Engineer: This site on the thiamine biosynthesis protein ThiS, from Actinomycetes, mixes hydrophobic side chains with polar and charged ones across a helix, strands and loops. An antibody Fv has to cover the greasy parts without leaving buried polar groups unpaired.

The target is: MQIVVNGETAQVKDNLTIAQLVAQLYGSDSGFGIAVAIGDDVLKRAQWESTIICDGDKIEILSAVQGG

The starting Fv is: VH: QLQLQESGPGLVKPSETLTLTCTVSGGSVISAFVHWVWIRQPPGKGLEWIGHILYGDITFYNPSLKSRVTVSVDTSKNQFSLKLNSVAATDTALYYCARFEAEPFGTSIEIWGQGTLVTVSS VL: QSALTQPASVSGSPGQSITISCTGTSSDMGDNNFVSWYQQHPGKAPELMIYKDSERPSGVSDRFSGSKSGNTASLTISGLQAEDEADYYCSSNIYGIRYVFGGGTKLTVL

In silico complex, binder last:
């Protein structure tokens, strides 16, 4: 299926979770210092493992801002 | 110790499909947290990222090529491959395969093949 | 047209230091887009010299150093040697989803 990540198209298998995508993009220390949104909805970190990516999803990966 | 070797035709006719393979030795193509990458360099020009594949068959492609390109893994042969459809003279280039280790916001270890020249001749 | 802008050529004499610049947009070169630098001798594959803006791989001489400020990255080579004569490319890794390269810089050592 096709999705969009930060404006770029990607091909992914069915049943891919947000947690799996992040892990493969950023390695074993994945997820530190980033936030993820689908559409306008920022996902809580706890939702990443249970959030299955759907065809046509628009995903934004953002830097987490430290300290203010 | 880990090495990559490109293989495939040196000459391809216009409108046909270019298929290249990259053989991984001294390591496994089934590696988490690794980007398996194809990059090309037209004669006398710079480097161009074509696309890459991650564990779980997650693929990203250069927007200028995405309609014609497929990258895939063959675990039984420990290889990953590039398929580029409908080639033209502008696809003439030195093609590299590479292994980039993923880490937060970057890569730290990169292993490149020696490159294989592909000429598209009318 | 390359996504990242480098000077076409630079030159220096043995023992001197030189700096090669690499500039892009904030979307390609922002704080979370790590820059790598590659050296390419004629007929050879590119070799990684700097990653994550300023880190050197094992085996790369400390004469090579990298930095990044704003949307501009710099590769500095100190103590120039004849074997440093090569093409140099910068690249940026955009969240692991896209890679972009500079147009390359030919370094001549006189």

Analyst: All structures and outcomes here come from computation, not experiment. Numbering is sequential along each chain, and residues not marked heavy or light belong to the target. Each variant is compared with the parent sequence, the best design up to that point.

Engineer: What do heavy I58L and T59R do in CDR-H2?

Analyst: The pair is predicted to be neutral, so the parent sequence stays. At heavy 58, leucine keeps target V12 but trades L16 and Q24 for L21. Heavy R59 rests against target Q11 and preserves the hydrogen bond between their backbones, which needs no particular side chain.

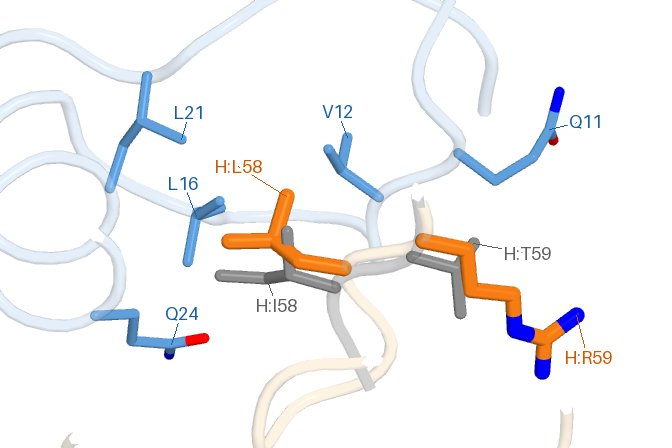
Heavy I58L and T59R near target Q11, V12, L16, L21 and Q24, with old side chains gray, new ones orange and target residues blue. The close-ups each come from a single predicted structure, whose polar contacts are dashed; a bond that most other predictions lack is treated as absent in the text.

Engineer: And heavy I58F?

Analyst: Predicted affinity decreases. Isoleucine fits against target V12, L16 and Q24, whereas the phenylalanine variant cannot be placed reliably. The ring may be too bulky, but that is only an inference.

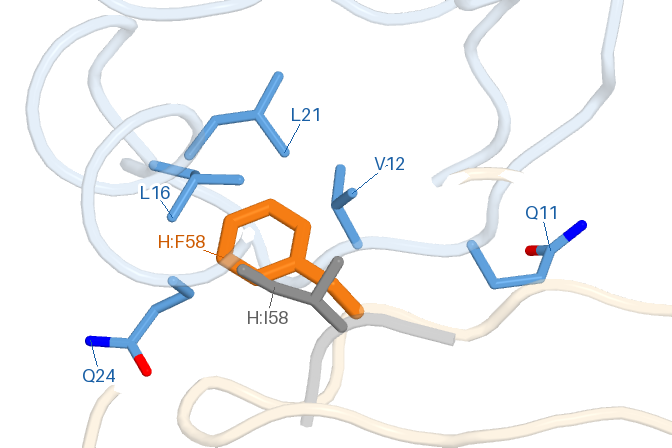
Heavy I58F, overlaid on the parent pose, with target Q11, V12, L16, L21 and Q24.

Engineer: What about heavy L54Y in the same loop?

Analyst: It is a poorer predicted binder. Leucine lies against Q24 and L25 of the target helix. Tyrosine yields no dependable structure, so contacts cannot explain the result.

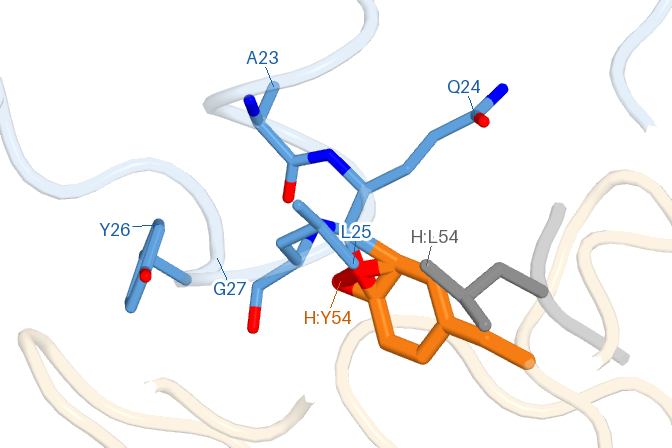
Heavy L54Y with target A23, Q24, L25, Y26 and G27.

Engineer: How does heavy G56Y in CDR-H2 fare with light I97V in CDR-L3?

Analyst: It gives a large predicted gain, and both substitutions enter the parent sequence. Glycine only grazes target K13, while tyrosine covers L16, Q20 and Q24. Light V97 keeps target V5 and E8 and exchanges N6 for L25. Heavy F33 also gains contact with target Q24, and heavy H35 with target L25. Fuller burial of the helix plausibly helps, though neither substitution can take the credit alone.

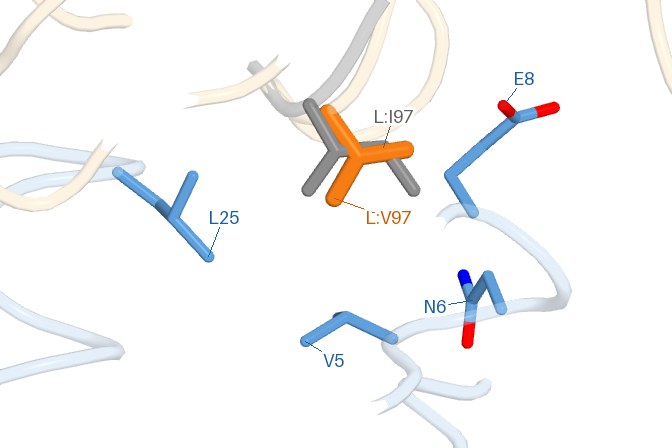
Light I97V with target V5, N6, E8 and L25.

Engineer: What happens with light V97L?

Analyst: That is a predicted loss. Leucine adds target N6 to valine's contacts, but heavy H35 loses target L25 and heavy F60 loses target V5. The longer side chain may push its neighbors off this hydrophobic patch.

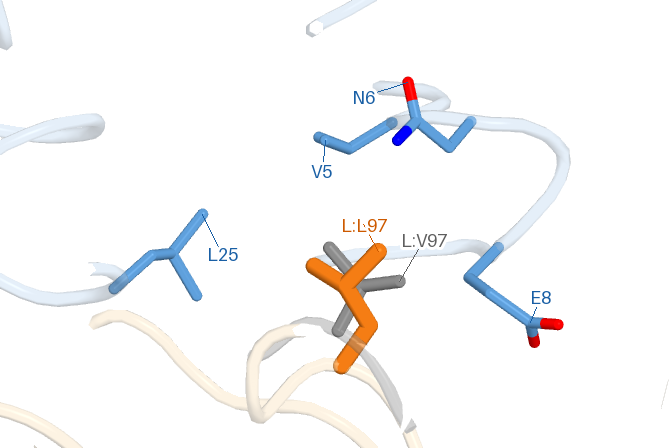
Light V97L with target V5, N6, E8 and L25.

Engineer: And heavy Y55N with T59S, both in CDR-H2?

Analyst: Predicted affinity decreases sharply. Asparagine retains tyrosine's contact with target Q24 and adds a hydrogen bond, while serine keeps the backbone bond to Q11. Heavy Y56 gains a backbone bond to target K13, but heavy F33 loses both its packing and its backbone bond with target Q24. The new bonds may not repay the lost aromatic cover.

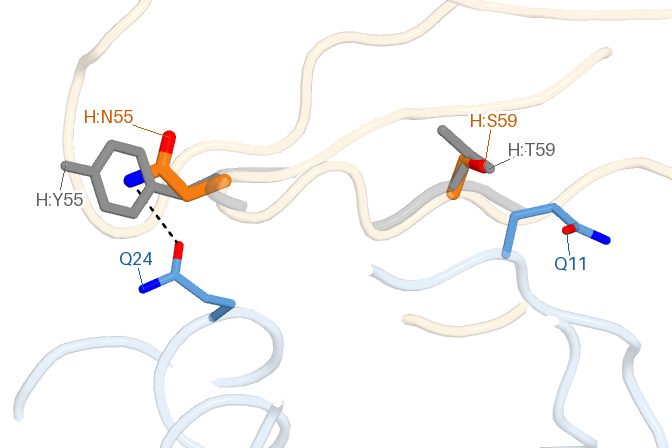
Heavy Y55N and T59S with target Q11 and Q24.

Engineer: How about heavy F33Y in CDR-H1 with heavy T59Y?

Analyst: The combination is predicted to be deleterious. Heavy Y33 meets target A23, Q24, G27 and S28 just as phenylalanine does, and heavy Y59 adds packing to the backbone bond with target Q11. Heavy Y56 now touches target K13, while heavy D57 loses its contact and salt bridge with that lysine, which may be the cost.

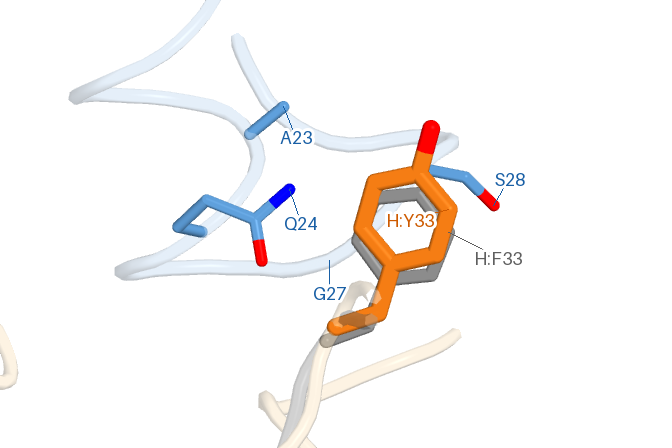
Heavy F33Y with target A23, Q24, G27 and S28.

Engineer: What comes of heavy T59N with light G96Y in CDR-L3?

Analyst: A large predicted loss. Asparagine maintains the backbone bond to target Q11, and tyrosine presses against L25 and Y26, which glycine only brushes. These contacts do not explain the drop, although the loop might need a shape that glycine adopts more easily.

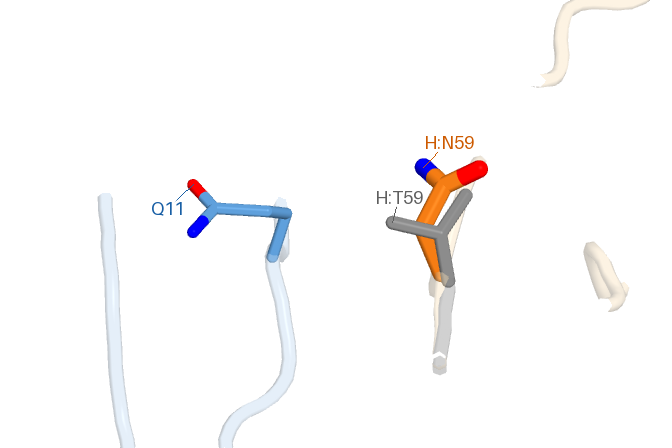
Heavy T59N with target Q11.

Engineer: And heavy Y55E with T59Y?

Analyst: This is a much poorer predicted binder. Glutamate stays against target Q24 and adds a backbone hydrogen bond, while heavy Y59 keeps its bond to target Q11 and leans on it. Heavy F33 again loses its hold on target Q24, and heavy H35 its bond to the target L25 backbone. Both variants lacking heavy Y55 disturb heavy F33, suggesting that one ring supports the other, though both also alter heavy 59.

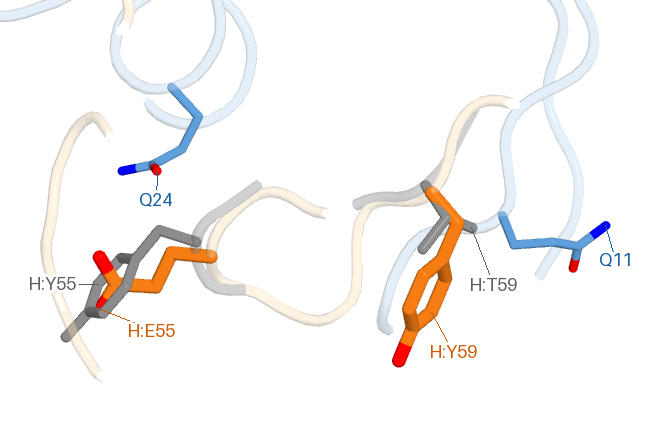
Heavy Y55E and T59Y with target Q11 and Q24.

Engineer: What does heavy A32E do in CDR-H1?

Analyst: Predicted affinity increases, and the substitution is carried forward. Alanine scarcely reaches target Q24, whereas glutamate lies against it and forms a hydrogen bond. A carboxylate can accept a bond from glutamine's amide, which probably helps here. Heavy Y56 also gains a hydrogen bond to target Q20.

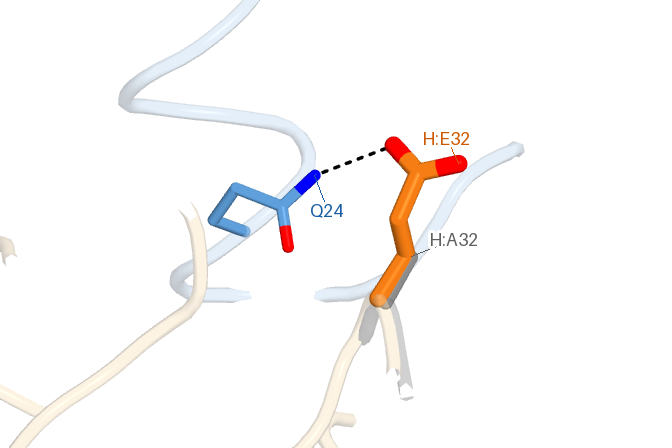
Heavy A32E with target Q24.

Engineer: How about heavy E103Y in CDR-H3 with light F34Y in CDR-L1?

Analyst: Together they bring a predicted loss. Where glutamate skims target Y26, heavy Y103 settles against it and forms a backbone bond with target G27. Light 34 has no lasting target contact either way. Light Y95 gains contact with target Y26 and I61, but heavy H35 loses its bond to the target L25 backbone. The contacts offer no clear explanation.

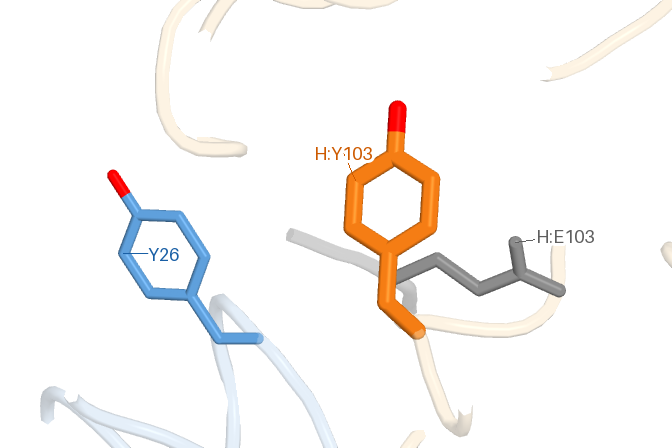
Heavy E103Y with target Y26.

Engineer: And heavy E32Y?

Analyst: It is predicted to be deleterious. Tyrosine gives up glutamate's hydrogen bond and hardly meets target Q24, and heavy F33 loses target S28. Taken with alanine, this suggests that a well-placed polar partner matters more here than size.

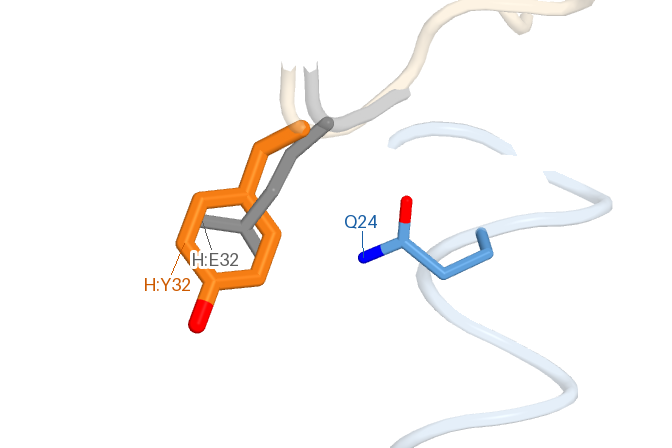
Heavy E32Y with target Q24.

Engineer: What about heavy P104G in CDR-H3?

Analyst: It is a better predicted binder and becomes the parent sequence. Proline makes only glancing contact with target Y26 and S30, while glycine bonds to Y26 backbone to backbone. Its flexibility and free amide NH, which proline lacks, may allow this. The hydrogen bond from heavy Y56 to target Q20 disappears.

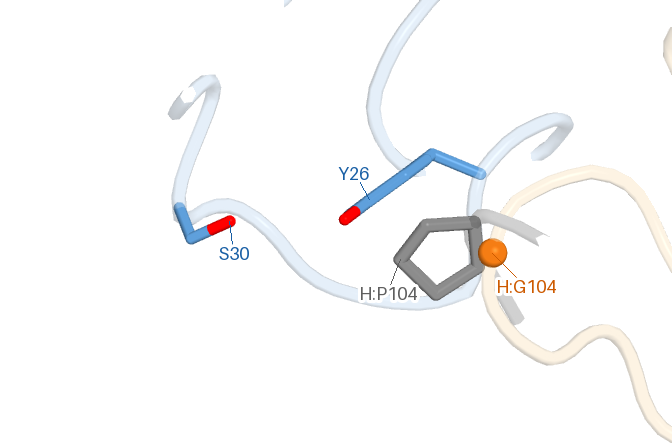
Heavy P104G with target Y26 and S30.

Engineer: How does heavy H35D in CDR-H1 fare with heavy Y56A?

Analyst: Predicted affinity decreases steeply. Histidine lightly touches target Q24 and L25, but aspartate finds no steady partner. Heavy A56 meets target K13 in place of L16, Q20 and Q24. Heavy K66 also loses its hydrogen bond to target T9, and light V97 its contact with target L25. Uncovering the helix and putting a charge near leucine could both contribute.

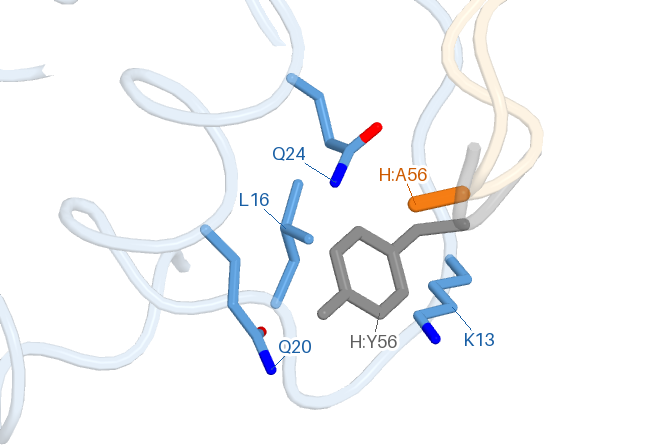
Heavy Y56A with target K13, L16, Q20 and Q24.

Engineer: And heavy L54T with light N32D in CDR-L1?

Analyst: They are predicted to be strongly deleterious. Threonine hydrogen-bonds to target Q24 but drops leucine's contact with L25. Light D32 sits against target S63, where asparagine only grazes S63 and Q66. Heavy Y56 gains a backbone bond to target Q24, yet heavy E32 and F33 lose their bonds to it, and heavy F33 its packing there. That rearrangement may be responsible, though the substitutions cannot be separated.

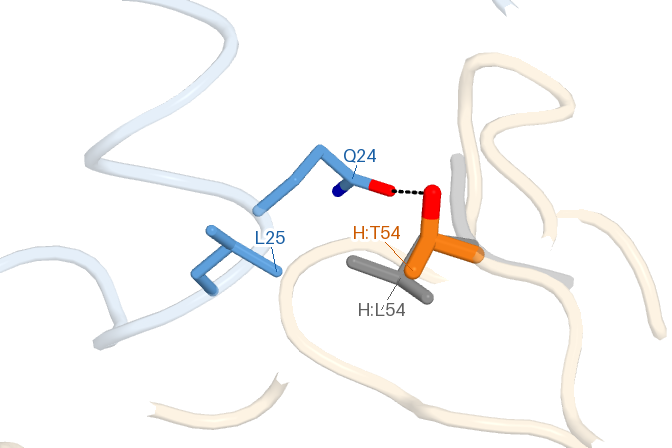
Heavy L54T with target Q24 and L25.

Engineer: Which design ranks highest overall?

Analyst: The one carrying heavy A32E, G56Y and P104G with light I97V. It is a far better predicted binder than the start, with a confidently modelled interface.

Its sequence is: VH: QLQLQESGPGLVKPSETLTLTCTVSGGSVISEFVHWVWIRQPPGKGLEWIGHILYYDITFYNPSLKSRVTVSVDTSKNQFSLKLNSVAATDTALYYCARFEAEGFGTSIEIWGQGTLVTVSS VL: QSALTQPASVSGSPGQSITISCTGTSSDMGDNNFVSWYQQHPGKAPELMIYKDSERPSGVSDRFSGSKSGNTASLTISGLQAEDEADYYCSSNIYGVRYVFGGGTKLTVL

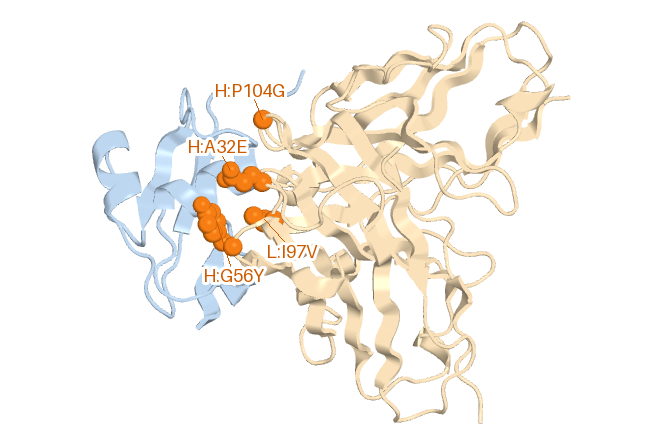
The whole final complex, with the target pale blue, the binder pale orange and side chains that differ from the start as orange spheres.

Engineer: What does this target want from a binder?

Analyst: The predictions favor enclosing the helix around target Q24 and L25, with aromatic rings at heavy 33, 55 and 56, aliphatic side chains at heavy 54 and 58, and glutamate as a hydrogen-bond partner at heavy 32. They prefer compact valine at light 97, and glycine at heavy 104 beside the target Y26 backbone.

In the model, heavy F60 and F105 cover hydrophobic strand residues, while heavy D57 and light R98 form salt bridges with target K13 and E8, respectively, though none of these is varied. Heavy 59 bonds to target Q11 through its backbone with every side chain tried.

The predictions argue against aromatic bulk at heavy 32, 54 or 58 and leucine at light 97. Less certainly, since the evidence comes from paired substitutions, they disfavor removing the rings at heavy 55 and 56, enlarging light G96, or gaining a hydrogen bond at the expense of packing around the helix.